The target was an N-acetyltransferase family protein from Bacillaceae.

Target sequence: MSVYVSQKSNGKGIGSTLLQHLIEVSEKNGYWMLQGGIFPENTRSLLLHKKCGFREVGRRERIGKMDGVWRDTILVERRSSKVGIT

Starting nanobody binder, numbered sequentially along its chain: QVQLVESGGGLVQAGGSLRLSCAASGRTGGILIMGWFRQAPGKEREFVAAILVRTGETYYADSVKGRFTISRDNAKNTVYLQMNSLKPEDTAVYYCAAIFIPGGGGIGIYNLYWGQGTQVTVSS

Structure prediction before any mutation:
């Protein structure tokens, strides 16, 4: 189980272009599923991931400790339509 | 895990050039994308440039396109940002970033790693 710190660079973090390239590269490397953890307050990143085809799986309560504080994350995932079909 | 160490920042006059370096160490075989972000005082961190590790394909923010060039030395797991025609608005702390997915194919749990940053100051 990993704690993911994504999108601390609000509004300009991973960006839709970079996220789409991550998806493309992951598929070229044989990944049929991408998963990430997003802080619940990072609504821009949640929306960005949804626009790029990720679905929200659920909120993981106090799943990791960062700077002495236990943090929740929203687990998001994207199932590739190109890899792992057959 | 992965550690990123930036270098090459400094003070430079407008119109001048700087070259930033970012050396990746640790478990680097899972790095898929490396890039640069920057954060000016009082502003949000913004994307600058990225390079895809396997193909060498590059991407740039509109504000730096034509002036900055990202490149990678495959042998050293090091990326560079050549910054030309620098302007005062390029003044920022520049952060190296890497997107890492451990393991081979299947389920990819991506992680974003940051360096500590290097200050670039462009005087008018």

All structures and binding outcomes here were computed predictions, and none was measured by experiment.

The first mutant combined Ala50→Leu and Glu57→Asn in the binder's CDR2, and it scored above the starting design. Ala50 had only grazed target Leu18, whereas leucine packed against His21 on the same target helix, and binder Ile33 also gained contact with that histidine. Position 57 made no lasting contact before or after. Better filling of the space beside the helix was the likely explanation, although neither replacement was tested alone. Both entered the parent sequence, the best design so far and the basis for further changes.

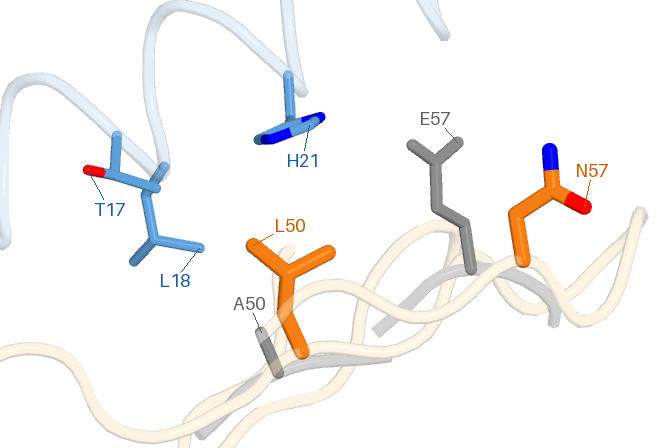
Ala50→Leu and Glu57→Asn with target Thr17, Leu18 and His21, showing old side chains in gray, new ones in orange and target residues in blue. In every panel, a dashed line is a polar contact in that particular model; the description keeps to bonds found in a majority of the models.

Asn111→Trp, in CDR3, scored above the parent sequence. The asparagine had brushed target Val3 and Val5, while tryptophan lay against target Tyr4. A broad aromatic ring can bury more surface than a small amide, which probably suited this loop near the target's N-terminus. The replacement was carried forward.

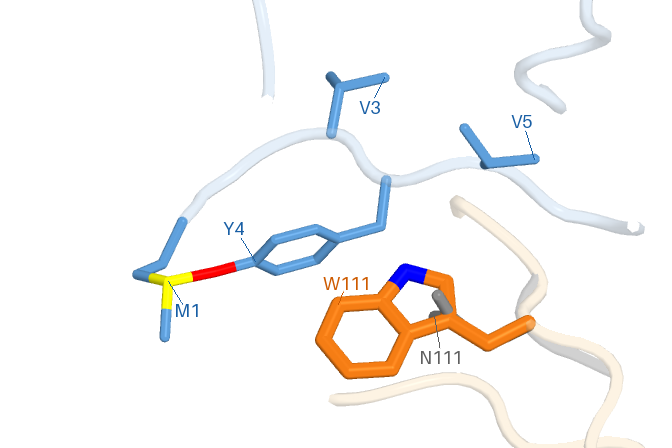
Asn111→Trp with target Val3, Tyr4 and Val5.

With Gly108→Tyr in CDR3, the mutant scored far below the parent sequence. Gly108 had formed backbone hydrogen bonds with target Met33 and Gln35, much as neighboring strands pair in a sheet. The mutant could not be placed reliably on the target, so its contacts were unknown. Plausibly the close approach of the backbones left no room for a ring, or required a conformation that glycine adopts more easily. Glycine stayed.

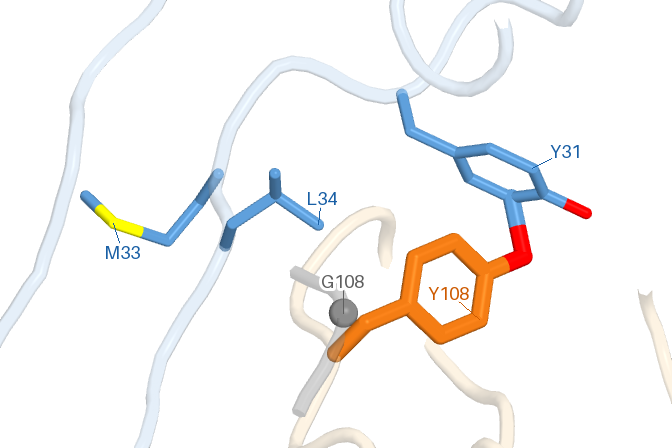
Gly108→Tyr with target Tyr31, Met33 and Leu34.

The next mutant paired Arg54→Gln in CDR2 with Gly106→Ile in CDR3 and scored below the parent sequence. Glutamine preserved the hydrogen bond to target Asn29 but lacked arginine's packing there. Ile106 kept the backbone bond to target Trp32 and rested against that residue, but lost the bond to target Met33. Binder Gly103 also lost its hydrogen bond to target Tyr31. Poorer backbone pairing may have outweighed the added packing, though the cost could have come from either replacement. Neither was kept.

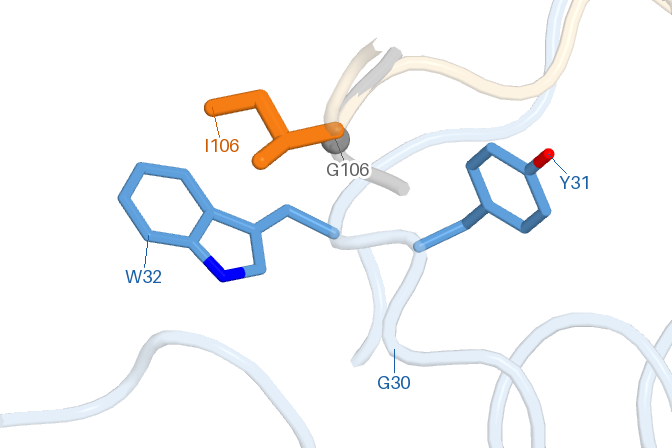
Gly106→Ile with target Gly30, Tyr31 and Trp32.

Gly105→Asp and Ile107→Leu, both in CDR3, together scored far below the parent sequence and were discarded. Position 105 traded faint contact with target Gly30 and Tyr31 for equally faint contact with Trp32. Leu107 sat against target Met33 and Gln35, just as isoleucine had. These contacts did not explain so large a drop. Losing glycine's flexibility or isoleucine's preference for strand conformations might have contributed.

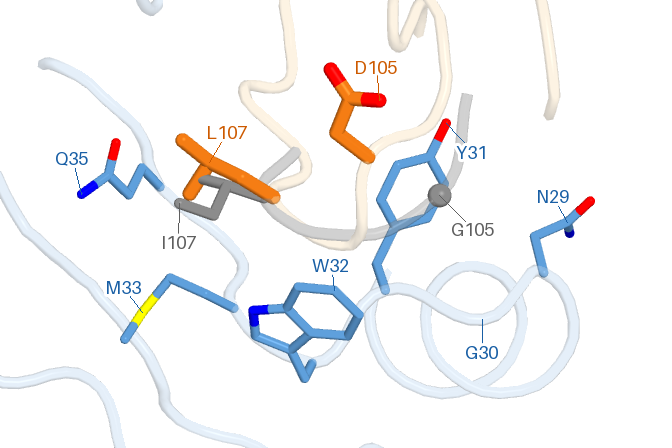
Gly105→Asp and Ile107→Leu with target Gly30, Tyr31, Trp32, Met33 and Gln35.

Made alone, Ile107→Glu scored far below the parent sequence. Isoleucine had covered both Met33 and Gln35 on the target strand, while glutamate retained only the methionine. The result suggested that this spot favored a branched, nonpolar side chain over a charged one, since partly burying a carboxylate strips it of water. Isoleucine was retained.

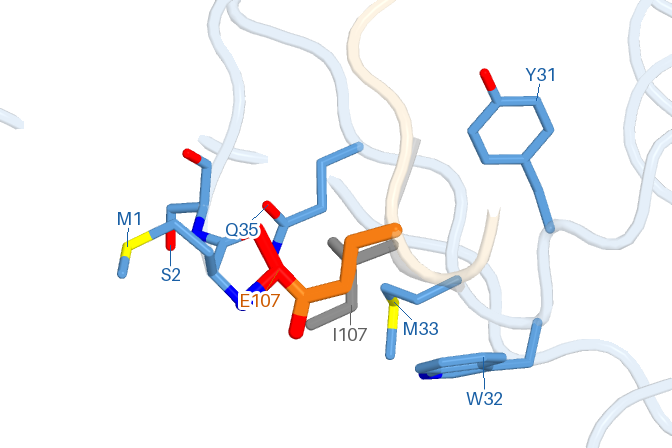
Ile107→Glu with target Trp32, Met33 and Gln35.

A mutant carrying Ile109→Asn and Tyr110→Trp in CDR3 scored far below the parent sequence. Position 109 made only marginal contact in either form. Tyr110, however, had nestled among target Ser6, Ile14, Leu22, Leu34 and Gly36, with a hydrogen bond to His49 and backbone bonds to Ser6 and Gln35. Tryptophan kept just the packing against target Ile14 and Leu22. Its larger ring, lacking a hydroxyl, probably fitted this pocket poorly, although Asn109 may have shared the blame. Both replacements were dropped.

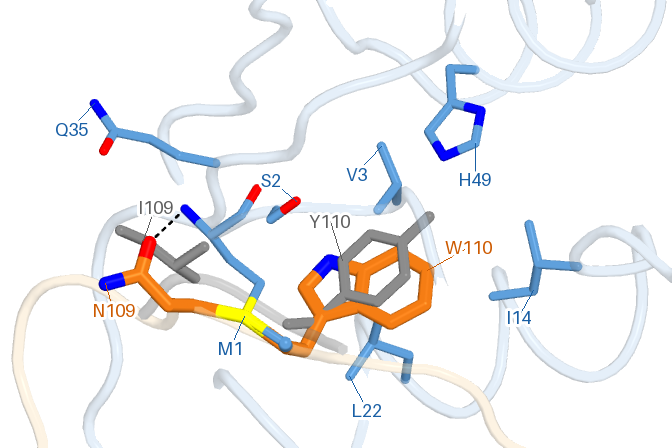
Ile109→Asn and Tyr110→Trp with target Ser2, Ile14, Leu22, Gln35 and His49.

When Ile33→Tyr in CDR1 was combined with Ile107→Phe in CDR3, the mutant scored far below the parent sequence, and no trustworthy model of the complex emerged. Binder Ile33 had fitted against Leu18, His21, Leu22 and Val25 of the target helix, and Ile107 against the target strand. Either aromatic ring could have overcrowded an already snug site, but their effects could not be separated. Both isoleucines remained.

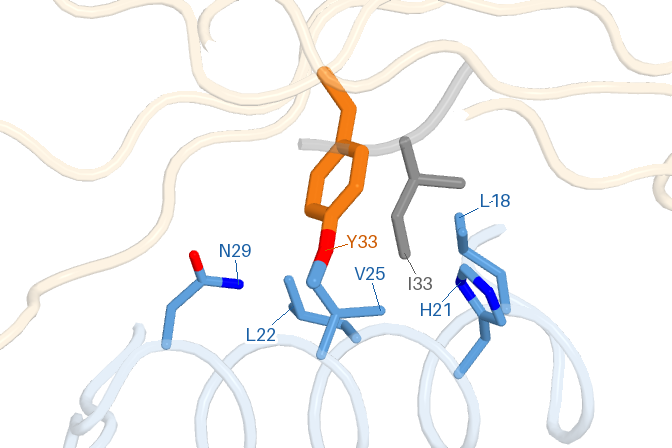
Ile33→Tyr with target Leu18, His21, Leu22 and Val25.

The CDR3 replacements Ile109→Tyr and Trp111→Tyr together scored above the parent sequence. Where Ile109 had merely skimmed target Gln35, tyrosine packed against target Tyr4, Gln35, Gly36 and Gly37 and hydrogen-bonded to the backbones of Tyr4 and Gly37. Binder Tyr111 exchanged tryptophan's contact with target Tyr4 for packing against Val3 and Val5, plus a hydrogen bond to the Val3 backbone. Elsewhere, binder Tyr110 gained a hydrogen bond to target Gln7, and framework residues Tyr95 and Trp114 met target Lys12. Tyrosine offers both a flat ring and a hydroxyl, which seemed to suit a surface with accessible backbone groups. The pair became part of the parent sequence.

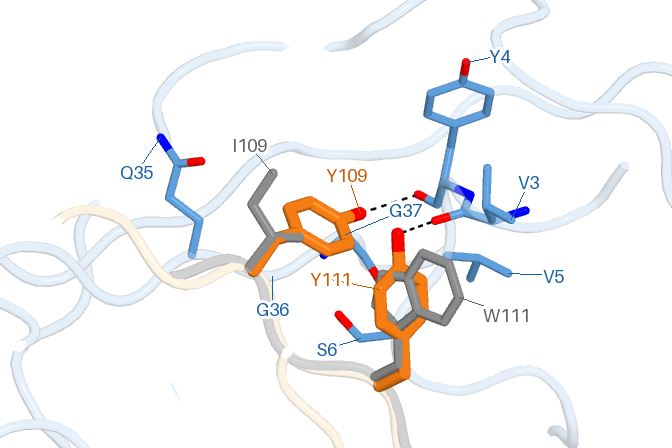
Ile109→Tyr and Trp111→Tyr with target Val3, Tyr4, Val5, Gln35, Gly36 and Gly37.

Tyr109→Ser, on its own, scored far below this new parent sequence. Serine made only glancing contact with target Gln35, losing tyrosine's packing and hydrogen bonds. Neighboring binder Tyr110 gained packing against target Gln35 but lost Gln7 and Leu34. This mutant isolated the importance of Tyr109, which was kept: a hydroxyl apparently did little without the ring that extended its reach and covered the strand.

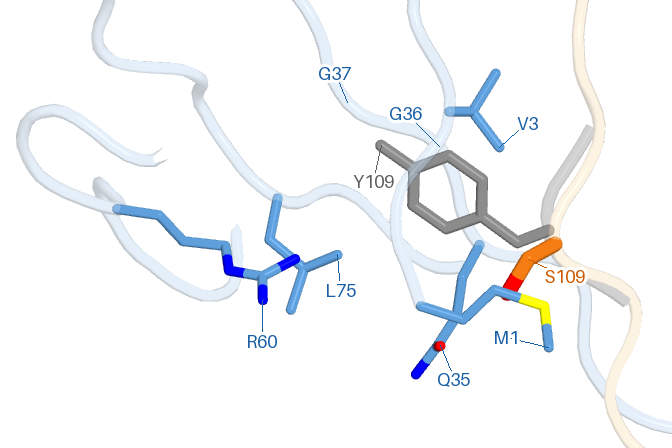
Tyr109→Ser with target Val3, Gln35, Gly36 and Gly37.

Combining Ile101→Leu with Tyr109→Ile, both in CDR3, gave a mutant that scored below the parent sequence. Leu101 held on to target Tyr31 and added Ser26 and Leu34, while the backbones of binder Pro102 and Gly105 gained hydrogen bonds to that tyrosine. Ile109, however, scarcely reached target Val3 and Gln35, and binder Tyr110 lost its hold on target Ser6. The added contacts presumably failed to make up for the missing tyrosine, and neither replacement was adopted.

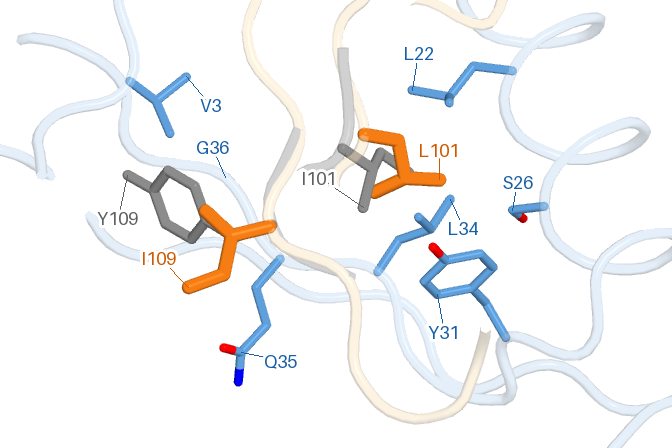
Ile101→Leu and Tyr109→Ile with target Val3, Ser26, Tyr31, Leu34 and Gln35.

Ile101→Trp and Gly106→Ser, again in CDR3, scored far below the parent sequence and left the binder's position on the target uncertain. Previously, Ile101 had leaned on target Tyr31 and Gly106 had bonded to the backbone of target Gly30, Trp32 and Met33. The bulky tryptophan may have displaced this stretch, or serine may have altered its turn, but there was no dependable structure to tell. The parent sequence was unchanged.

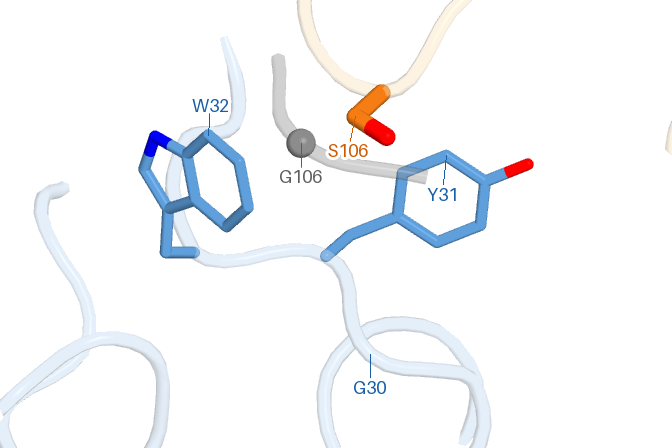
Gly106→Ser with target Gly30, Tyr31 and Trp32.

In CDR2, Tyr59→Trp scored about level with the parent sequence. Both rings lay against target His21, and the larger one found no additional partner. Either aromatic residue therefore seemed adequate beside this part of the helix, and tyrosine stayed.

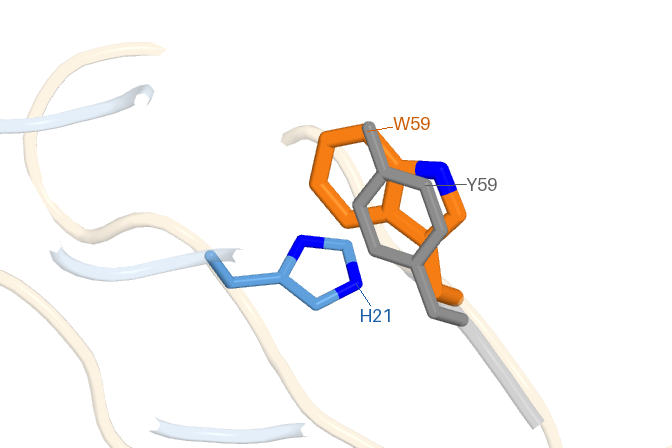
Tyr59→Trp with target His21.

The mutant with Ile101→Val and Tyr109→Asp in CDR3 scored far below the parent sequence. Valine maintained the packing against target Tyr31 and added a backbone hydrogen bond to it. Aspartate kept only a slight contact with target Gln35, and binder Tyr110 again parted from target Ser6. As with serine, a short polar residue at 109 probably could not stand in for the ring, although a cost from valine was not excluded. Neither replacement went forward.

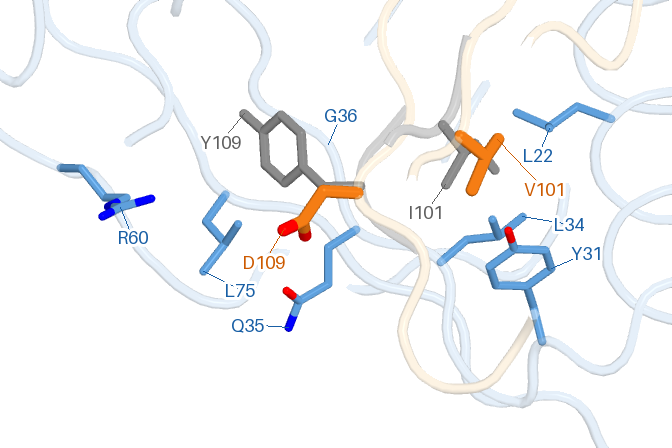
Ile101→Val and Tyr109→Asp with target Tyr31, Leu34, Gln35 and Gly36.

Leu52→Phe, in CDR2, scored roughly the same as the parent sequence. Leucine had packed against target Val25, and phenylalanine extended this to His21 and Glu24. Binder Tyr59 gained a hydrogen bond to target Glu24, while binder Ile99 lost contact with target Ile14. Gains and losses may have canceled, since broader contact brought no clear gain in predicted binding. Leucine was retained.

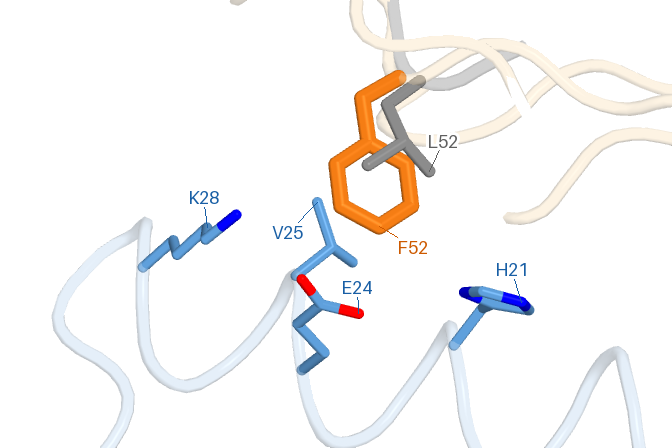
Leu52→Phe with target His21, Glu24, Val25 and Lys28.

With Arg54→Ser in CDR2 and Gly106→Arg in CDR3, the mutant scored about even with the parent sequence and was not adopted. Serine gave up the hydrogen bond to target Asn29. Arg106 packed against target Trp32 and preserved the backbone bond to it, but lost those to Gly30 and Met33. Glycine was thus not indispensable at 106. The contacts there resembled those of the earlier Ile106 mutant and did not explain why this pair was better tolerated.

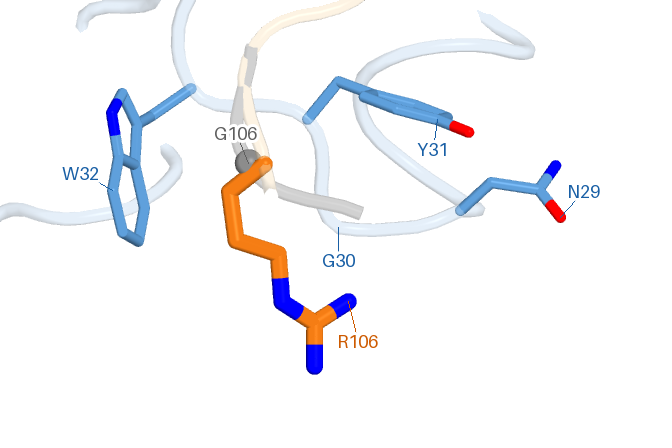
Gly106→Arg with target Asn29, Gly30, Tyr31 and Trp32.

The best design overall carried Ala50→Leu, Glu57→Asn, Ile109→Tyr and Asn111→Tyr, the last reached by way of tryptophan. It scored far above the starting design, and its interface was predicted with confidence.

Final sequence: QVQLVESGGGLVQAGGSLRLSCAASGRTGGILIMGWFRQAPGKEREFVALILVRTGNTYYADSVKGRFTISRDNAKNTVYLQMNSLKPEDTAVYYCAAIFIPGGGGIGYYYLYWGQGTQVTVSS

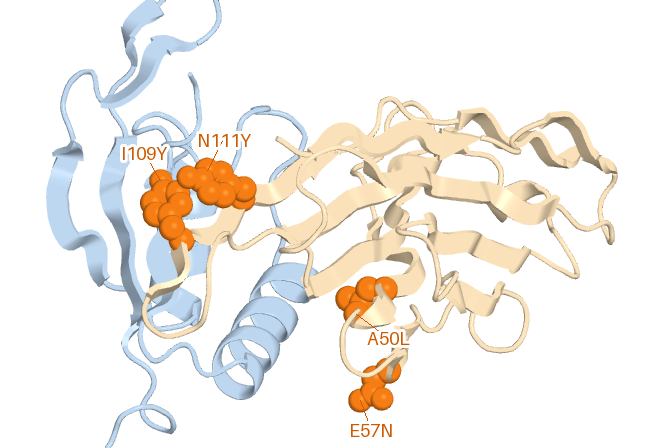
The whole final complex, with the target in pale blue, the binder in pale orange and side chains that differ from the start as orange spheres.

The predictions favored a binder whose CDR3 paired its backbone with the target around Met33 and Gln35, using nonpolar isoleucine at 107 and compact glycine at 108. Aromatic residues followed: Tyr109 bridged the target's strand and N-terminal loop, Tyr110 filled the pocket by target Ile14, Leu22 and His49, and tyrosine or tryptophan at 111 covered the loop. Against the target helix, the favored surface was hydrophobic, built from binder Leu32, Ile33, Leu50, Leu52 and Ile99, with an aromatic residue at 59. Extra bulk at 52 or 59 was tolerated without benefit.

The clearest things to avoid were a large ring at 108, a negative charge at 107 and a small polar residue at 109. Tyrosine at 33, phenylalanine at 107, tryptophan at 101 or 110, and Asp105 with Leu107 also appeared in strongly disfavored mutants, though only as paired replacements. Overall, the predictions favored adding packing where side chains had fallen short of the target, while preserving the close fit of binder Ile107, Gly108 and Tyr110.